# Editing a nanobody against a staphylococcal MerR family regulator

Target sequence: MKQQFNPKDIANITGVSTRTLHYYHEIGLLIPNQVYEQGYRSYNMENLIKLQHILFLRALELTLEEIKQYFESTINEKIKYSVHVMKLF

Starting nanobody: QVQLQESGGGLVAAGGSLRLSCAASGNIRGKLAMGWYRQAPGKERELVASITYGGSADYADSVKGRFTISRDNAKNTVYLAMASLKPEDTAVYYCAAARESGRVTFEYFEAAVHYWGQGTQVTVSS

Predicted structure:
Amino acid sequence: MKQQFNPKDIANITGVSTRTLHYYHEIGLLIPNQVYEQGYRSYNMENLIKLQHILFLRALELTLEEIKQYFESTINEKIKYSVHVMKLF
Amino acid sequence: QVQLQESGGGLVAAGGSLRLSCAASGNIRGKLAMGWYRQAPGKERELVASITYGGSADYADSVKGRFTISRDNAKNTVYLAMASLKPEDTAVYYCAAARESGRVTFEYFEAAVHYWGQGTQVTVSS
């Protein structure tokens, strides 16, 4: 079973460019499981799941800053946000 | 949601000029950074020019000095003035927009894009 993915693997799976993956790493939004001394990045399954979550939030038109705040918030804050959004409908 | 409508594409002779427009409409929330991509047959889509809501513009090296991006925030419209056109500028040109949250840079514009237009063909004959 493949436990590690290079940036090209992630791009092929998700459609996200390797340039975008580098930016997500640079801003601290998605940090690869491993970065080797030569700058080679390796992503694990947890990274891929988080990336898919990021892409879902992007489809809801959240900005990258809003998505960073979402992941930095507590579970209680996330629950309150979700309830608030549901009430707007 | 938000829709982007391009116009102004067409056939033009080499050395000629063309002006593309892209109007954003719908439920626009916040400030939009906007840009133009192009995709030639068999090539990857590339960012040609971008402009922040505040008017700061950046360009790909291949078009610097020939293309000018501008915007009219009252109309939520971005323009691309293309001069000294070359056959290699032939492509489908796509309008793109991103909700601003901090600075949206040229290098990472694609990562921020929320909305894409349908594209308009520009053909430059030799």
């Amino acid at each position: 079973m493949k436990q590690q993915f290079n940036p090209k693997d992630i791009a092929n799976i998700t459609g996200v460019s390797t340039r975008t993956l580098h930016y997500y790493h640079e801003i601290g939004l998605l940090i690869p499981n491993q970065v080797y001394e030569q700058g080679y990045r390796s992503y694990n399954m947890e990274n891929l799941i988080k990336l898919q979550h990021i892409l879902f939030l992007r489809a809801l038109e959240l900005t990258l800053e809003e998505i960073k705040q979402y992941f930095e918030s507590t579970i209680n804050e996330k629950i309150k946000y979700s309830v608030h959004v549901m009430k707007l409908f | 949601q938000v829709q982007l409508q391009e116009s102004g594409g067409g056939l033009v002779a080499a050395g000629g000029s063309l002006r593309l427009s892209c109007a954003a409409s719908g439920n626009i929330r916040g400030k939009l950074a906007m840009g133009w991509y192009r995709q030639a047959p068999g090539k990857e889509r590339e960012l040609v020019a971008s402009i922040t809501y505040g008017g700061s513009a950046d360009y790909a090296d291949s078009v610097k000095g020939r293309f000018t991006i501008s915007r009219d925030n009252a109309k939520n419209t971005v323009y691309l003035a293309m001069a000294s056109l070359k056959p290699e500028d032939t492509a489908v040109y796509y309008c793109a927009a991103a909700r601003e949250s901090g600075r949206v840079t040229f290098e990472y514009f694609e990562a921020a894009v929320h909305y894409w237009g349908q594209g308009t063909q520009v053909t430059v004959s030799s």

The target is a MerR family transcriptional regulator from Staphylococcus, possibly a single domain of it. Its site has two parts: a mostly helical patch from Ser17 to Glu26, and a stretch from Arg58 to Glu66 that includes a short loop at Glu61, Leu62 and Thr63. The nanobody reaches both with CDR3, its third complementarity-determining loop.

All structures and binding effects here are computed predictions, with no experimental measurements behind them. Numbering runs sequentially along each chain, not by an antibody scheme. Each round edits the nanobody and compares it with the baseline, the best design so far.

## Round 1

Problem: Binder Arg103 has no stable contact, while the backbone of Val113 hydrogen-bonds to target Arg58. What does R103P/V113R do?

Solution: Computed binding goes down sharply, and the variant has no reliable bound position. Arginine may repel target Arg58, or proline may distort CDR3, but the two effects cannot be separated. The baseline stays.

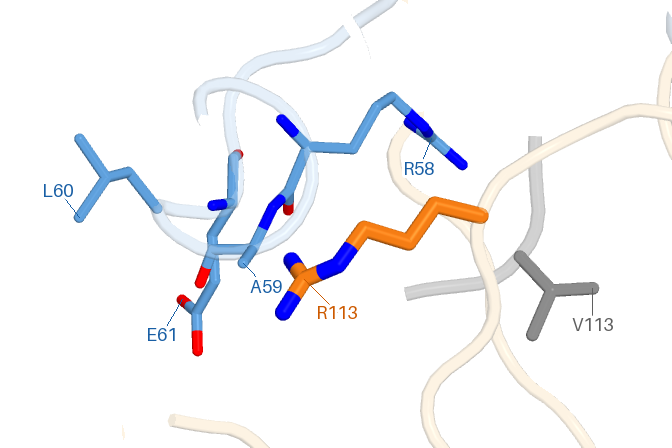
V113R laid onto the earlier pose, with the old side chain gray, the new one orange, and target Arg58 through Glu61 blue. These views use one predicted model apiece and draw its polar contacts as dashes; the text goes by what most predictions agree on, which may be fewer bonds.

## Round 2

Problem: Binder Arg99 forms a salt bridge with target Glu66, rests on Thr63 and hydrogen-bonds to the Glu61 backbone. Binder Tyr108 lies against target Arg19 and Tyr23 and hydrogen-bonds to Glu26. How does R99A/Y108I fare?

Solution: The pair underperforms in silico and is dropped. Its placement is uncertain, but losing the charge pair, the aromatic ring or both could explain the decline.

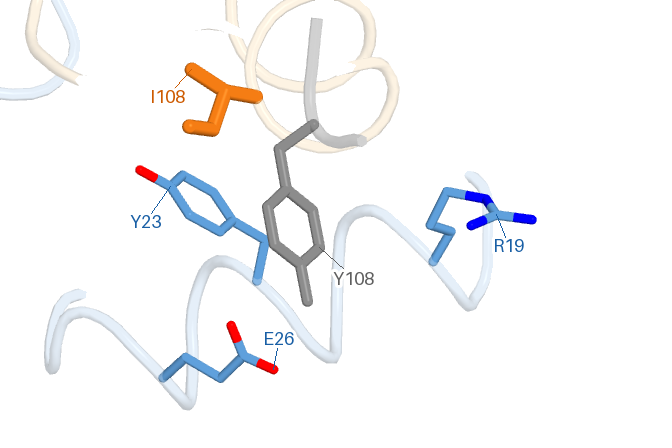
Y108I beside target Arg19, Tyr23 and Glu26.

## Round 3

Problem: Binder Tyr108 contacts target Arg19, Tyr23 and Glu26, while binder Ala112 offers only a backbone hydrogen bond to target Arg58. What follows from Y108N/A112L?

Solution: This design comes out ahead in the prediction and becomes the baseline. Asn108 touches and hydrogen-bonds to target Tyr23. Leu112 keeps the backbone bond and reaches target Leu64. The added hydrophobic contact plausibly helps, though neither edit is tested alone.

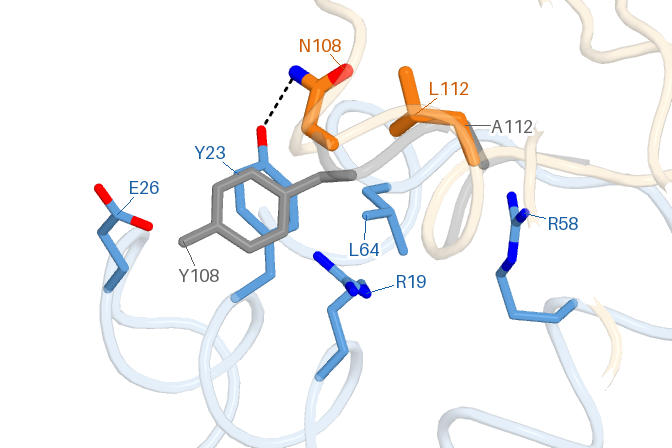
Y108N/A112L with target Arg19, Tyr23, Glu26, Arg58 and Leu64.

## Round 4

Problem: Binder Asn108 engages target Tyr23. Binder His114 nestles among target Arg58, Glu61, Leu62 and Thr63, hydrogen-bonding to Arg58 and the loop backbone. What is the effect of N108Y/H114E?

Solution: The predicted effect is strongly negative, and both edits are discarded. No dependable complex emerges. Glutamate cannot donate hydrogen bonds as histidine does and may repel target Glu61, although the paired edit leaves the cause open.

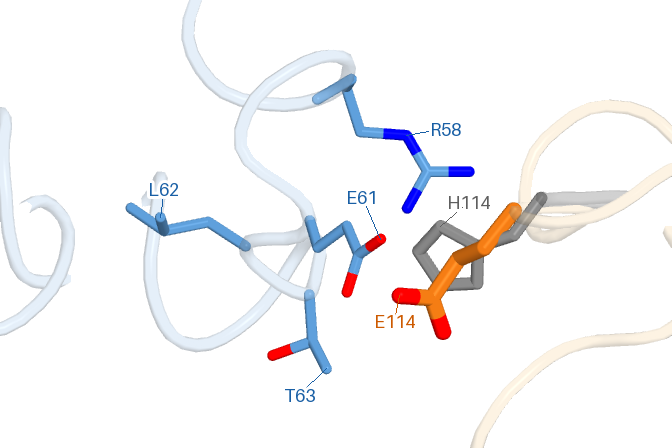
H114E among target Arg58, Glu61, Leu62 and Thr63.

## Round 5

Problem: Binder Ser101 touches and hydrogen-bonds to target Thr63 and Glu65. How does S101N compare?

Solution: It is disfavored by the calculation, so serine stays. Asn101 still touches both target residues but loses the hydrogen bond to Glu65. The compact hydroxyl probably fits this spacing better than a longer amide.

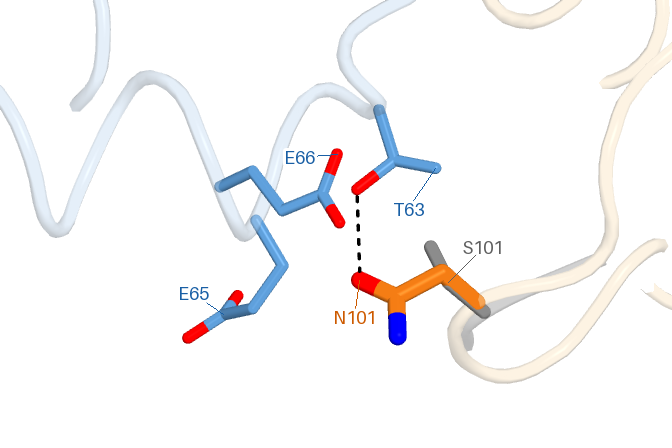
S101N near target Thr63, Glu65 and Glu66.

## Round 6

Problem: Binder Thr105 makes no lasting contact with the target. What happens with T105P?

Solution: Computed binding goes up, and proline joins the baseline. Pro105 settles against target Tyr23, while binder Asn108 loses its hydrogen bond to that residue. Proline rings often pair well with aromatic faces, and this contact, or a stiffer CDR3, may outweigh the lost bond.

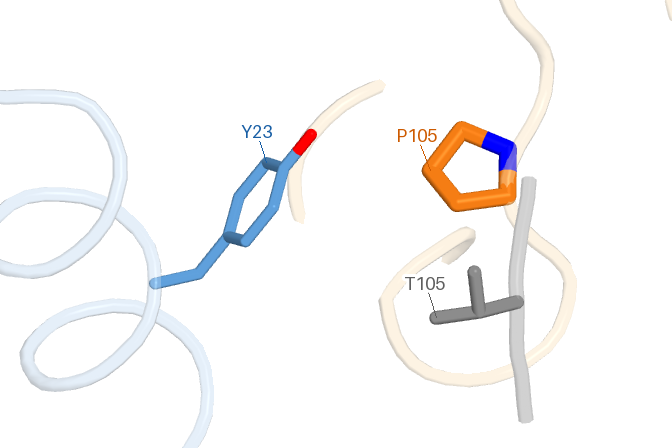
T105P beside target Tyr23.

## Round 7

Problem: Binder Ala111 sits against target Thr20 and Tyr23, with its backbone bonded to Arg58. Binder His114 holds target Arg58 and the loop. Where does A111D/H114V leave the design?

Solution: It comes out far behind in the prediction and is set aside, with no trustworthy binding geometry. Aspartate may force a charge into a snug space, and valine cannot make histidine's side-chain hydrogen bonds. Either could be responsible.

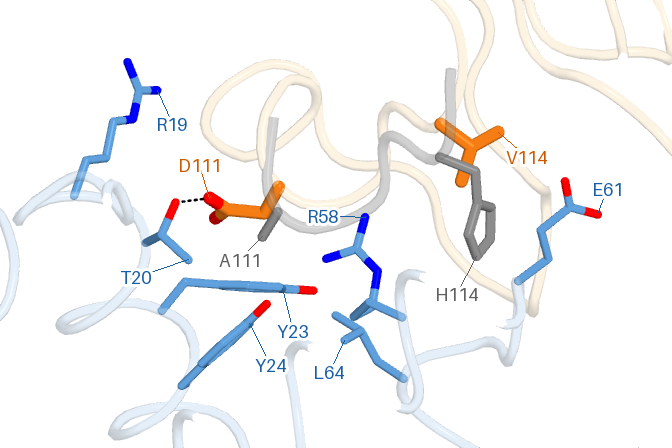
A111D/H114V with target residues including Thr20, Tyr23, Arg58 and Glu61.

## Round 8

Problem: Binder Tyr115 leans on target Glu61 and hydrogen-bonds to it. What does Y115L change?

Solution: The calculation strongly disfavors it, so tyrosine remains. Leu115 has no consistent contact, and neighboring His114 loses its hydrogen bonds to target Arg58 and the backbone of Glu61 and Leu62. Tyrosine seems both to grip the target and to position the histidine.

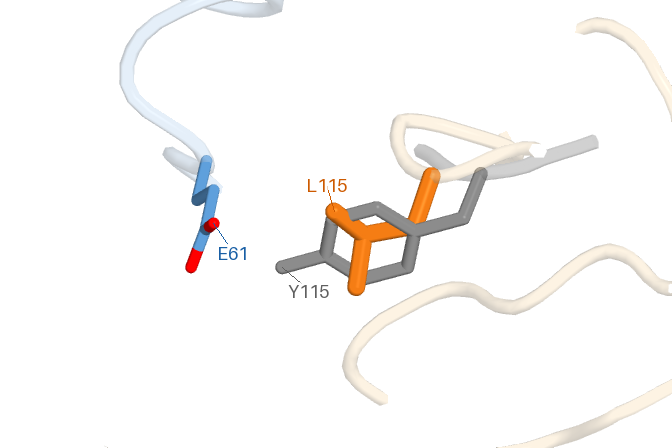
Y115L next to target Glu61.

## Round 9

Problem: Binder His114 touches target Arg58, Glu61 and Thr63 and hydrogen-bonds to Arg58 and the loop backbone. How does H114N perform?

Solution: Computed binding drops steeply, and the baseline is unchanged. Asn114 only grazes target Arg58, Glu61 and Leu62. This lone edit suggests that polarity is not enough, and that the reach and shape of the histidine ring matter.

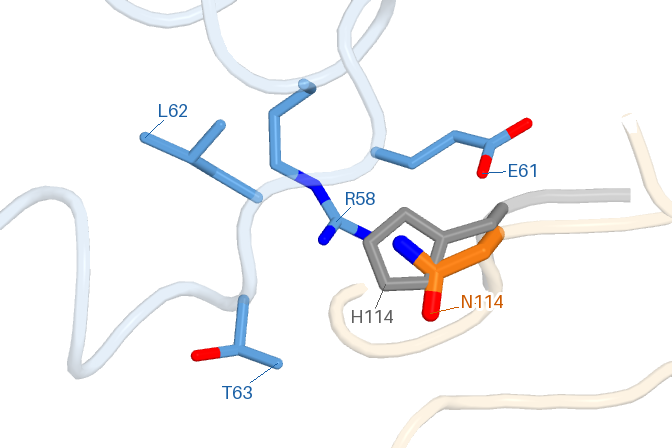
H114N with target Arg58, Glu61, Leu62 and Thr63.

## Round 10

Problem: Binder Leu112 contacts target Leu64 with its side chain and Arg58 with its backbone. What comes of L112V?

Solution: The prediction is essentially level, and leucine is retained. Val112 preserves both contacts, suggesting that either hydrophobic side chain serves. Nearby, binder Glu107 trades its backbone hydrogen bond to target Arg19 for a packing contact.

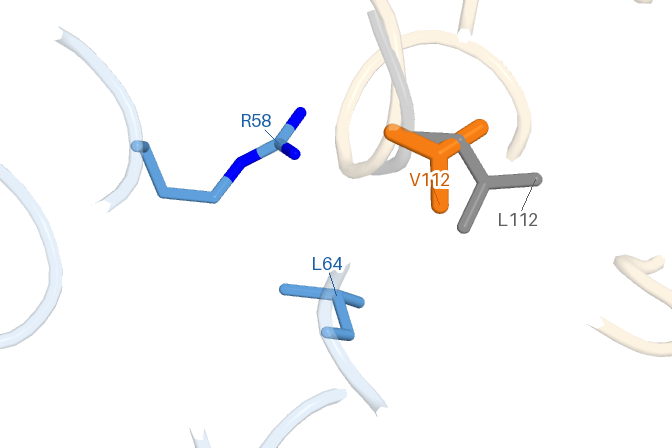
L112V with target Arg58 and Leu64.

## Round 11

Problem: Binder Arg103 lacks a regular partner on the target, and binder Asn108 touches only target Tyr23. What is the result of R103N/N108Y?

Solution: The pair outperforms the baseline in silico and replaces it. Asn103 stays unengaged, while Tyr108 spreads across target Arg19, His22 and Tyr23 and hydrogen-bonds to His22. Binder Glu107 loses its backbone bond to target Arg19. Broader coverage of the helix is a plausible benefit, but R103N may also contribute.

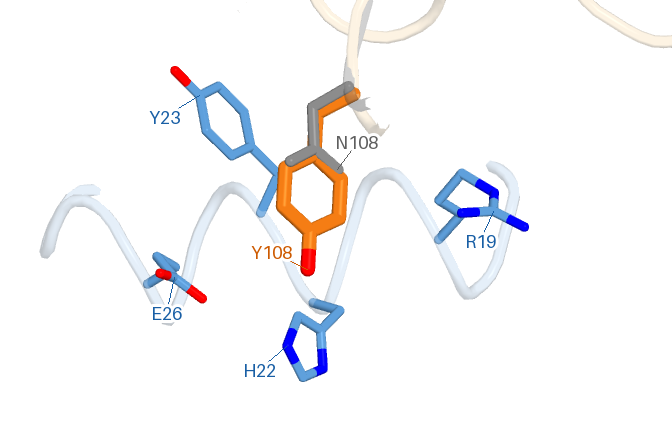
N108Y with target Arg19, His22, Tyr23 and Glu26.

## Round 12

Problem: Binder Val113 hydrogen-bonds to target Arg58 through its backbone. How does the design respond to V113D?

Solution: The predicted effect is heavily negative, so valine is kept. The variant cannot be placed with confidence, and a backbone contact alone does not explain such sensitivity. Taken with round 1, this hints that the position tolerates charge poorly.

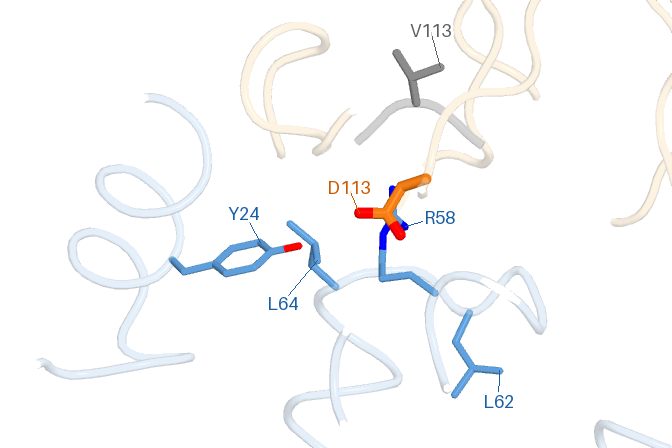
V113D laid onto the earlier pose, with target Tyr24, Arg58, Leu62 and Leu64.

## Round 13

Problem: Binder Tyr108 covers target Arg19, His22 and Tyr23, with a hydrogen bond to His22. What does Y108Q bring?

Solution: It underperforms by a wide margin in silico and is rejected. Gln108 retains only the contact with target Tyr23, so the broad ring appears important in this baseline. Asparagine was accepted here in round 3, but alongside A112L and before tyrosine had its contact with target His22.

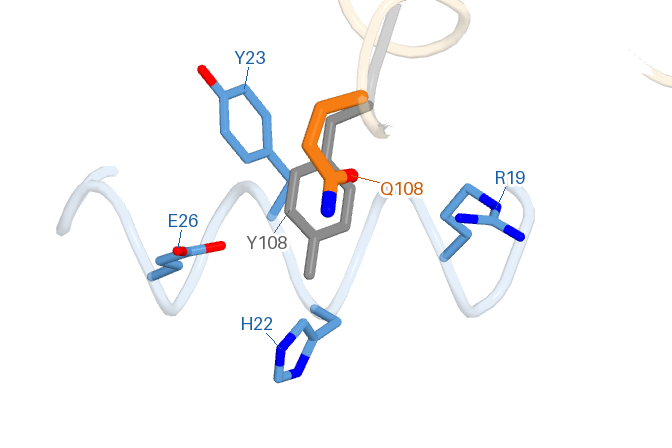
Y108Q beside target Arg19, His22, Tyr23 and Glu26.

## Round 14

Problem: Binder His114 still links target Arg58 with the backbone of Glu61 and Leu62. What happens with H114K?

Solution: Computed binding falls a long way, and histidine stays. No convincing bound arrangement is found. Flexible lysine probably cannot reproduce the ring's hydrogen-bond geometry, and its charge may repel target Arg58.

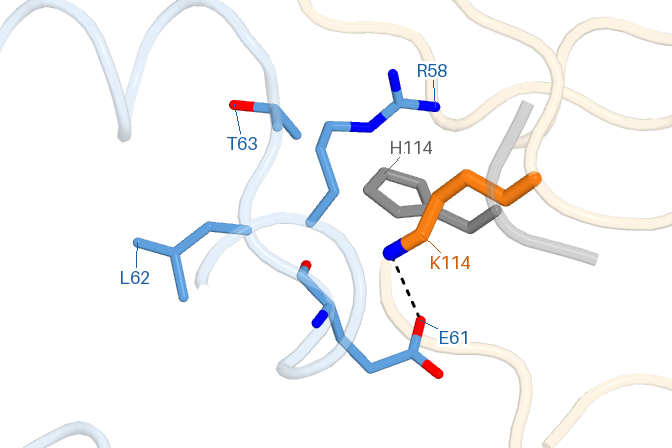
H114K among target Arg58, Glu61, Leu62 and Thr63.

## Round 15

Problem: Binder Glu107 now forms a salt bridge with target Arg19. How does E107A fare?

Solution: The edit comes out behind in the prediction and is not kept. Ala107 hydrogen-bonds to target Arg19 through its backbone, which apparently does not repay the lost charge pairing.

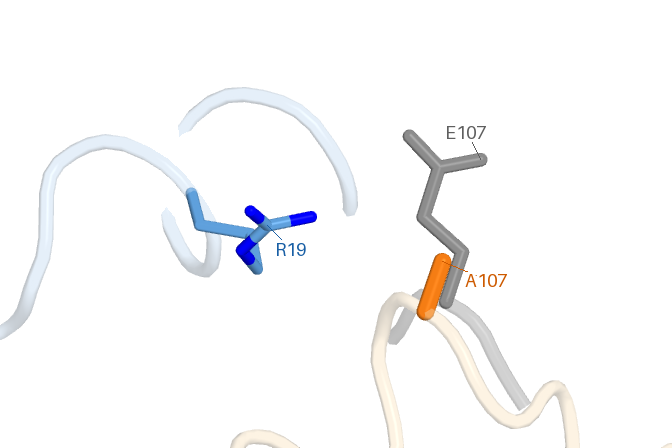
E107A next to target Arg19.

## Round 16

Problem: Binder Ala33, in CDR1, has no persistent target contact, and binder Ser101 rests on target Thr63. What does A33P/S101K do?

Solution: The pair is strongly disfavored by the calculation, and the baseline holds. Neither new residue engages the target steadily. Binder Glu100 gains contacts with target Arg58, Thr63 and Leu64, but binder Pro105, Val113 and His114 lose theirs with target Tyr23, Arg58 and Thr63, respectively. CDR3 seems to shift, whether from lysine's bulk or proline's backbone constraint.

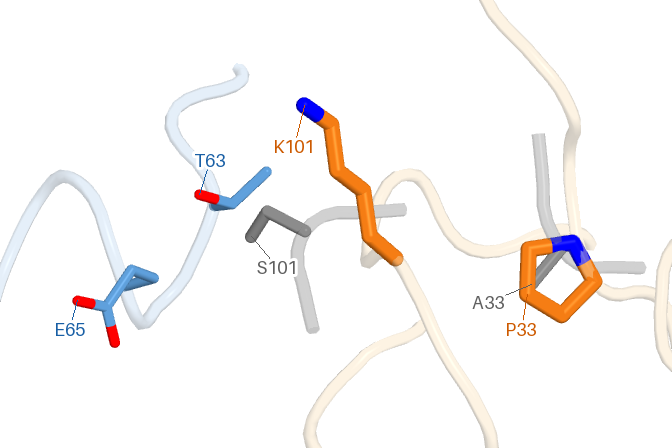
A33P/S101K with target Thr63 and Glu65.

## The resulting design

The best design is the baseline from round 11, which comes out far ahead of the start in the prediction and has a confidently modelled interface. It carries R103N/T105P/A112L, with position 108 back at its original tyrosine.

Final nanobody: QVQLQESGGGLVAAGGSLRLSCAASGNIRGKLAMGWYRQAPGKERELVASITYGGSADYADSVKGRFTISRDNAKNTVYLAMASLKPEDTAVYYCAAARESGNVPFEYFEALVHYWGQGTQVTVSS

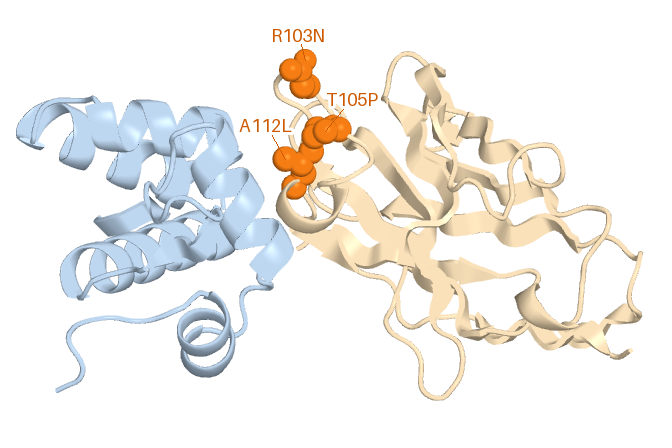
The whole final complex, with the target pale blue, the binder pale orange and side chains that differ from the start as orange spheres.

## What this target wants from a binder

At target Arg58 and the adjoining loop, the predictions favor binder His114 and Tyr115, rings that combine packing with hydrogen bonds. The backbone of binder residues 111 to 113 also holds target Arg58. The favored design has a small alanine at 111, an uncharged valine at 113, and leucine at 112 facing target Leu64, where valine does about as well. A compact Ser101 suits target Thr63, and binder Arg99 pairs with target Glu66, though its contribution is never isolated.

On the helical patch, the predictions favor binder Pro105 against target Tyr23, an acidic Glu107 opposite target Arg19, and an aromatic Tyr108 spanning target Arg19, His22 and Tyr23.

The calculations argue against replacing binder His114 or Tyr115, removing the charge at 107, lengthening the side chain at 101, or placing a charge at 113. A charge at 111 is also suspect, though that evidence comes only from a paired edit.